# Designing a minibinder for a Pleosporales DUF3253 protein

The target is a DUF3253 domain-containing protein from Pleosporales.

Target sequence: MILDHDQEEILRKHLKALLGRRPYPKTICPSEVARALDQEELDKLECYDWRDCMENVRNLCWEMRAFGVVEVLQKGEVVKAKSIDEIIGPIRVRYHPDHRRQEMM

Starting binder sequence: NRVDQLQNILKQRQRQAEAHLRRRRARGGGLSAAQEARARRLIAQVEALKRQIDRVVRRLERTPPGSPRARRLFAEFIQLYEQIVSLYAQIARV

Here is the predicted structure of the unmutated complex.
Amino acid sequence: MILDHDQEEILRKHLKALLGRRPYPKTICPSEVARALDQEELDKLECYDWRDCMENVRNLCWEMRAFGVVEVLQKGEVVKAKSIDEIIGPIRVRYHPDHRRQEMM
Amino acid sequence: NRVDQLQNILKQRQRQAEAHLRRRRARGGGLSAAQEARARRLIAQVEALKRQIDRVVRRLERTPPGSPRARRLFAEFIQLYEQIVSLYAQIARV
Repeated sequence: MILDHDQEEILRKHLKALLGRRPYPKTICPSEVARALDQEELDKLECYDWRDCMENVRNLCWEMRAFGVVEVLQKGEVVKAKSIDEIIGPIRVRYHPDHRRQEMM
Repeated sequence: NRVDQLQNILKQRQRQAEAHLRRRRARGGGLSAAQEARARRLIAQVEALKRQIDRVVRRLERTPPGSPRARRLFAEFIQLYEQIVSLYAQIARV
């Protein structure tokens, strides 16, 4: 599903809160974002439960990686892949160490 | 490089929007004439913006990295990128 701007902002709000509370180099799992959604937010995202939102959270994190806001990791290592389709299995996310401002995300 | 990464994301969004339209057309009844016209108009807008992105990317390729001009061109690329993503989201709701 392709999210519109308002739907993305719901996910970005939770993602920023979780990332902001996790000190570098610690990471979060995308499921932490999905599980933070309340029922009204789930309805706006057209999800029955948090599991239905997982692909969208992963895609948002990948886009934020492309903007240099976050790093995506697997098994403790920063991924170097060009496309999220190349990523198999669970990912972890943290703010990029050079991230200084809240820019376009 | 970030331009390449963002262009790959645009290709992913294009594939998702195209798959959505294929699924809608395959359902009983398909798309109405009004829905087809709306999809066509949105696609035409995406194609126009993609041509603008191509021009901005070519200019970036000829511009010293980190220069003020390169920063202005990248900002223009981001504005175009966001407009295209918004249009793909609209196509996905046809």

Every structure and effect on binding here is a computed prediction, presumably a sensible estimate but never a measurement.

## 1. R15->Y

Problem: What does R15->Y do in the binder's first helix?

Solution: The design ranks worse than the starting binder, which remains the baseline. R15 forms a salt bridge with target D85, whereas the uncharged tyrosine finds no lasting partner. Binder Q12 also loses its hydrogen bond to target N59, and binder A89 leaves target D4. The charge pair probably helps position the helix.

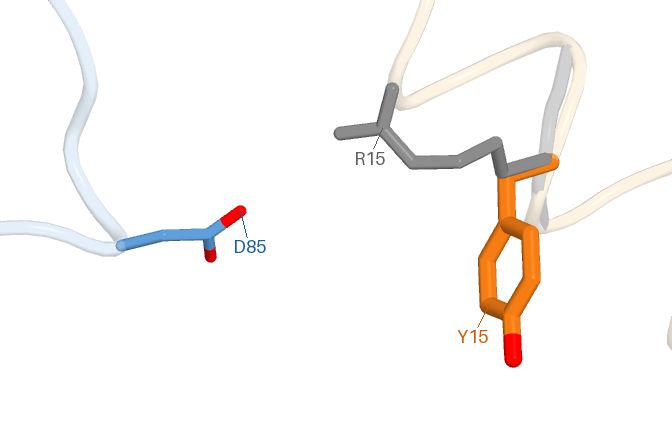
R15->Y beside target D85, with the old side chain gray, the new one orange and the target blue. Here and below, any dashes link polar atoms that lie close in one sampled model; the text goes by what most predictions agree on, which may be fewer bonds.

## 2. L6->I and R93->V

Problem: How does the binder fare with both L6->I and R93->V?

Solution: It ranks far worse, and both are dropped. In the baseline, L6 rests against target A66 and F67, while R93, in the third helix, hydrogen-bonds to target Q7 and the I2 backbone. Valine's side chain cannot make those bonds, but the variant has no reliable placement, and neither replacement can be singled out.

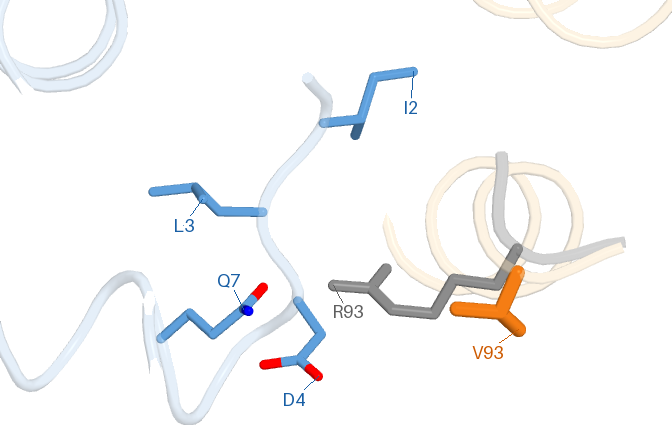
R93->V, overlaid on the baseline pose, near target I2, L3, D4 and Q7.

## 3. L6->E

Problem: What happens when L6->E puts a charge at this position?

Solution: The ranking is far worse, so leucine stays. The prediction cannot settle on a bound arrangement. Target A66 and F67 offer leucine a nonpolar surface, which likely gives glutamate little in return for shedding its water.

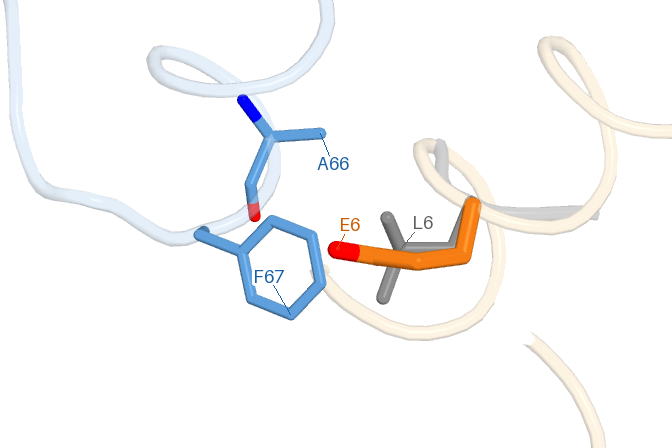
L6->E, overlaid on the baseline pose, beside target A66 and F67.

## 4. R93->L

Problem: Where does R93->L leave the design?

Solution: It ranks far worse, and arginine is retained. Leucine's side chain cannot reproduce the hydrogen bonds to target I2 and Q7. No trustworthy complex emerges, but this result and the earlier valine design suggest that position 93 needs a polar tip.

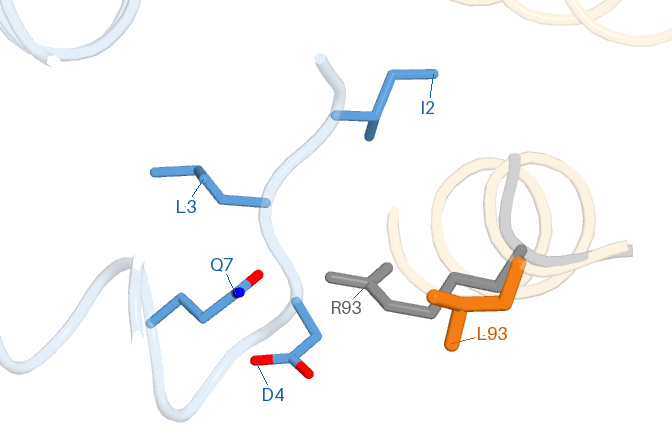
R93->L, superimposed on the baseline pose, near target I2, L3, D4 and Q7.

## 5. K11->R and E82->A

Problem: What comes of combining K11->R with E82->A?

Solution: The pair ranks far worse and is discarded. Neither original residue holds a steady contact with the target, yet the binder's placement becomes uncertain. The contacts do not explain this result.

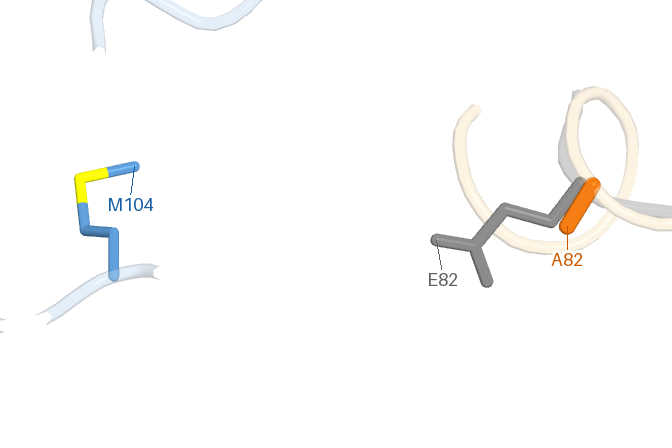
E82->A shown with target M104.

## 6. R2->Q and I78->Y

Problem: How do R2->Q and I78->Y perform together?

Solution: This design ranks far worse, leaving the baseline unchanged. Binder R2 and I78 both lie against target F67, and R2 hydrogen-bonds to the target's A66 backbone. A bulky tyrosine might crowd F67, but with two replacements and no dependable pose, that is only a guess.

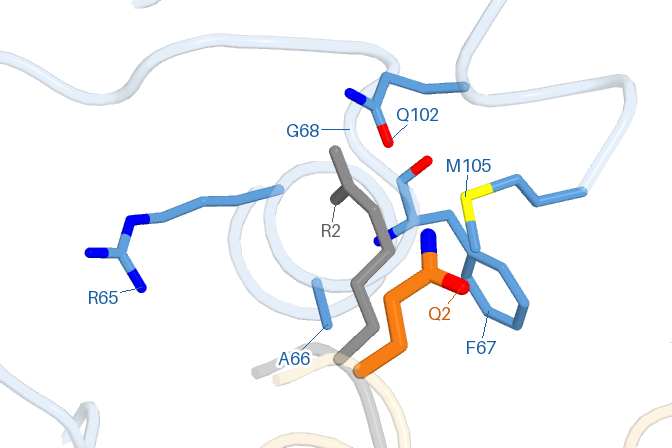
R2->Q with target residues including R65, A66, F67 and G68.

## 7. I9->V

Problem: What is the effect of trimming one carbon with I9->V?

Solution: The design ranks better and becomes the baseline. I9 touches target W62 and E63, while valine keeps only E63. Elsewhere, binder Q12 gains contact with target I84, and binder A89 loses target D4. The smaller side chain may let the first helix settle more comfortably.

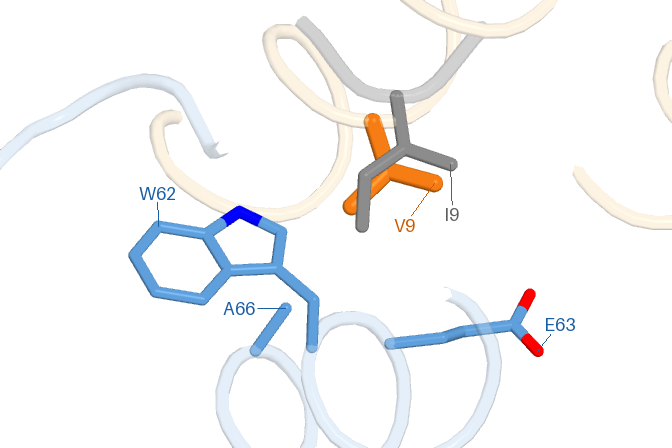
I9->V beside target W62, E63 and A66.

## 8. A92->R and R93->K

Problem: What do the neighbouring replacements A92->R and R93->K do?

Solution: Together they rank worse, and neither is kept. R92 preserves alanine's contact with target I2, adding target M1 and a salt bridge to target E46. K93 trades arginine's hydrogen bonds for a salt bridge to target D4. The lost bonds may outweigh the gains, though either replacement could be responsible.

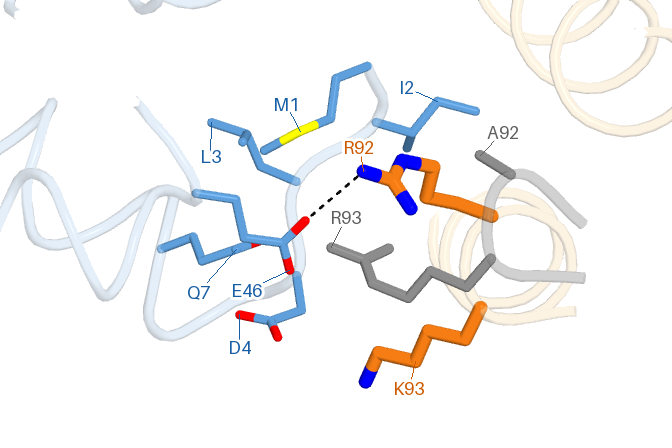
A92->R and R93->K among target M1, I2, L3, D4, Q7 and E46.

## 9. R2->Q

Problem: How does R2->Q behave alone?

Solution: It ranks about the same, so the baseline stands. Arginine's packing against target F67 gives way to a glutamine hydrogen bond with that residue's backbone, apparently an even exchange. This casts suspicion on I78->Y in design 6, although the baseline there differs.

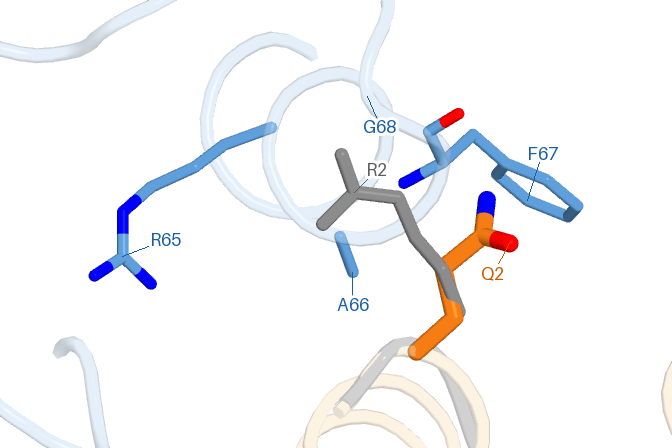
R2->Q beside target R65, A66, F67 and G68.

## 10. R2->K and Y81->H

Problem: What follows from pairing R2->K with Y81->H?

Solution: The result ranks far worse and is set aside. Both original residues touch target F67, and Y81 also hydrogen-bonds to target E63. The shorter histidine may be unable to span both partners, but the complex is too uncertain to tell, and lysine could contribute.

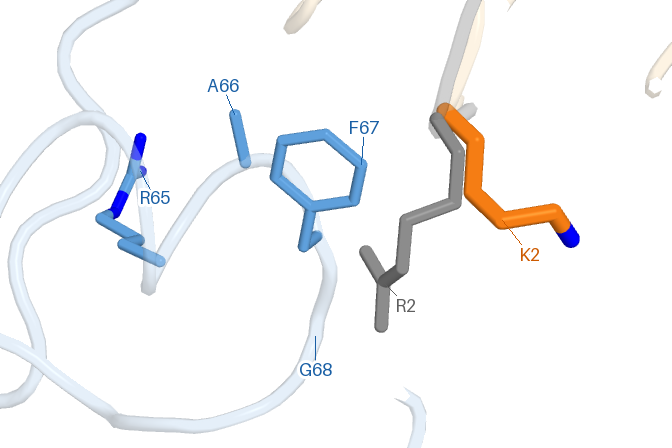
R2->K, overlaid on the baseline pose, near target R65, A66, F67 and G68.

## 11. R2->L

Problem: What if R2->L makes this position nonpolar?

Solution: Leucine ranks far worse and is not adopted. It might seem a natural partner for target F67, which arginine touches, yet no convincing pose results. Since glutamine is tolerated, the position probably depends more on hydrogen bonding ability than on charge.

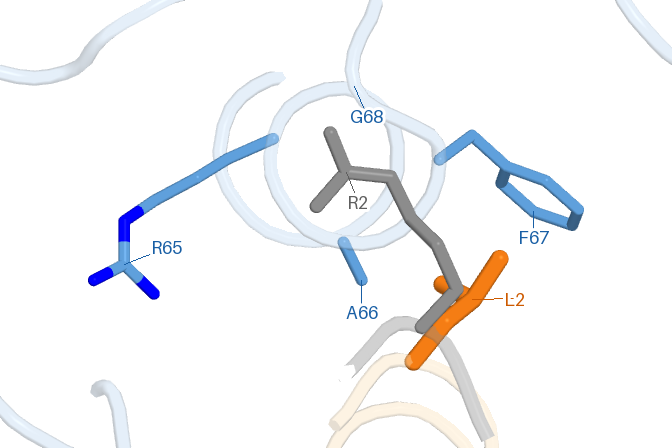
R2->L with target R65, A66, F67 and G68.

## 12. R2->L and A89->E

Problem: How does R2->L fare alongside A89->E?

Solution: Again the design ranks far worse, and the baseline holds. Binder A89 only grazes target I2 and L3, and the variant cannot be placed reliably. R2->L is already damaging alone, so this says little about glutamate at 89.

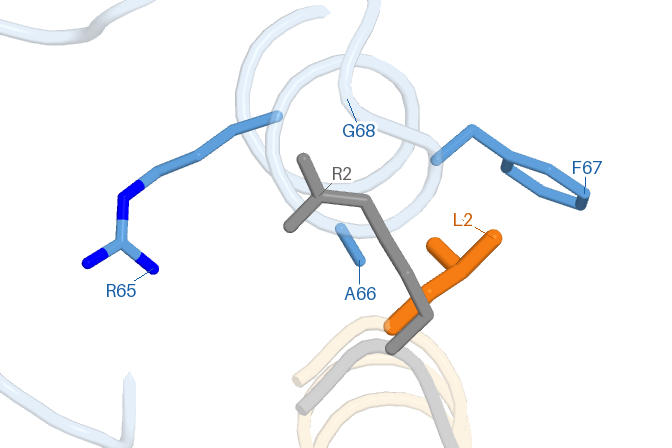
R2->L, superimposed on the baseline pose, beside target R65, A66, F67 and G68.

## 13. A89->H

Problem: What does A89->H change in the third helix?

Solution: Histidine ranks better and joins the baseline. Where alanine hardly reaches the target, H89 nestles against target D4, H5 and E8 and hydrogen-bonds to E8. Binder H20 gains contact with target I2, while binder Q12 loses target N59 and I84. A larger polar ring plausibly fills space that alanine leaves empty against this polar patch.

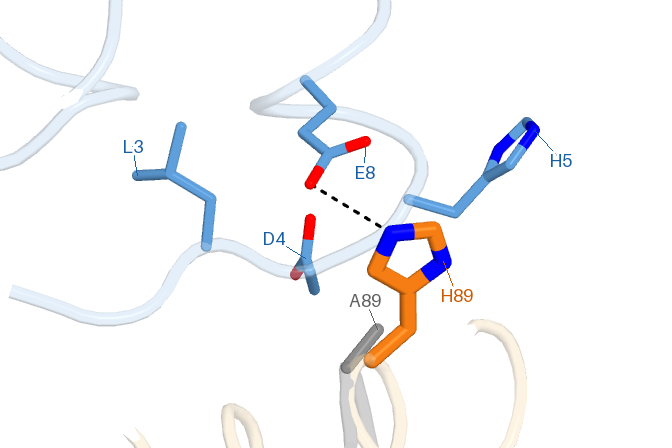
A89->H near target L3, D4, H5 and E8, with the earlier binder overlaid on the new pose.

## 14. L6->H and H20->S

Problem: Where do L6->H and H20->S place the design?

Solution: It ranks about level with the baseline, and neither is carried forward. H6 covers target A66 and F67 as leucine does, suggesting that a neutral ring can serve where charged glutamate cannot. S20 only brushes target I2, but binder Q16 and Y88 now lean on that residue, perhaps compensating.

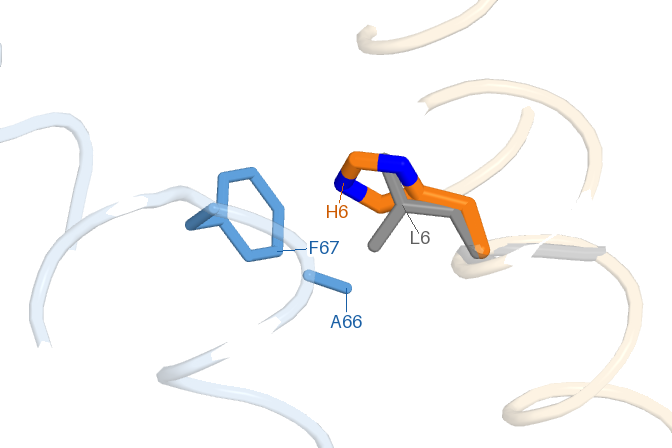
L6->H beside target A66 and F67.

## 15. Q5->E

Problem: What happens when Q5->E turns an amide into an acid?

Solution: The ranking is essentially unchanged, and glutamine stays. Its hydrogen bond to target R65 becomes a salt bridge, while contact with target A66 persists. The added attraction may be offset by the cost of pulling a charge from water.

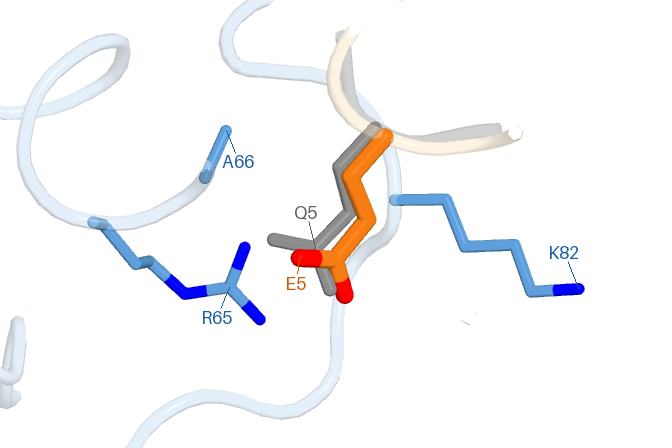
Q5->E with target R65, A66 and K82.

## 16. R2->Q and Q16->N

Problem: What results from R2->Q together with Q16->N?

Solution: The pair ranks better and forms the new baseline. R2 hydrogen-bonds to the backbone of target F67, whereas Q2 reaches the backbones of both A66 and F67. The shorter N16 gives up hydrogen bonds to target M1 and N56. Meanwhile, binder Q12 regains target I84, and binder I91 meets target I2. R2->Q alone is neutral on an earlier baseline, so neither replacement can take sole credit.

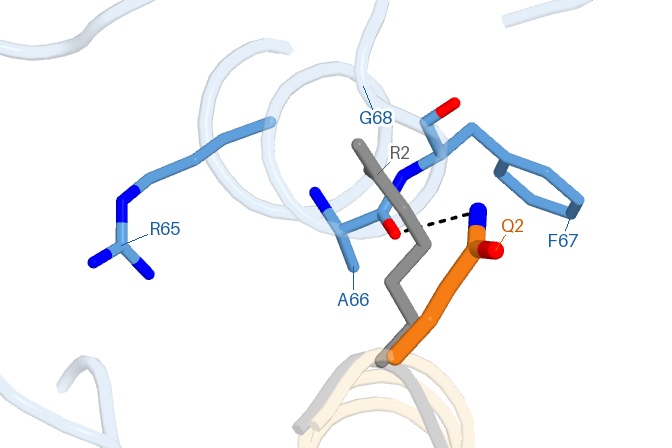
R2->Q near target R65, A66, F67 and G68.

## 17. I91->M

Problem: How does the design respond to I91->M?

Solution: It ranks about the same, and isoleucine remains. I91 sits against target I2, which methionine merely skims, so this contact seems to contribute little.

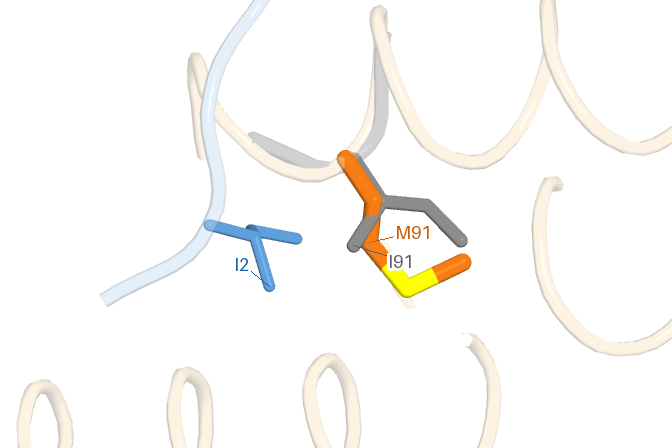
I91->M beside target I2.

## What this target wants

The best design is design 16, which carries R2->Q, I9->V, Q16->N and A89->H. It ranks far better than the start, and its interface is predicted with confidence.

Final binder sequence: NQVDQLQNVLKQRQRNAEAHLRRRRARGGGLSAAQEARARRLIAQVEALKRQIDRVVRRLERTPPGSPRARRLFAEFIQLYEQIVSLYHQIARV

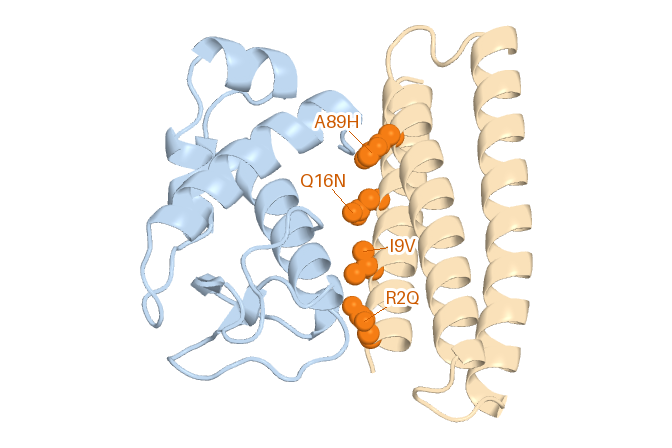
The final complex, with the target pale blue, the binder pale orange and side chains that differ from the start as orange spheres.

The predictions favor a binder that covers target A66 and F67 with uncharged side chains, here L6, I78 and Y81, while a hydrogen bond donor at binder position 2 reaches the adjacent backbone. Target E63 is met by a compact valine at binder position 9, a hydrogen bond from binder Y81 and a salt bridge from binder R13. Binder R15 supplies a positive partner for target D85.

Near the target's N-terminus, the predictions favor histidine at binder position 89, against target D4, H5 and E8, with alanine and arginine retained at 92 and 93. They argue against glutamate at binder position 6, leucine at 2 or 93, and tyrosine at 15. Extra salt bridges are no guarantee of stronger predicted binding, especially when they replace existing hydrogen bonds.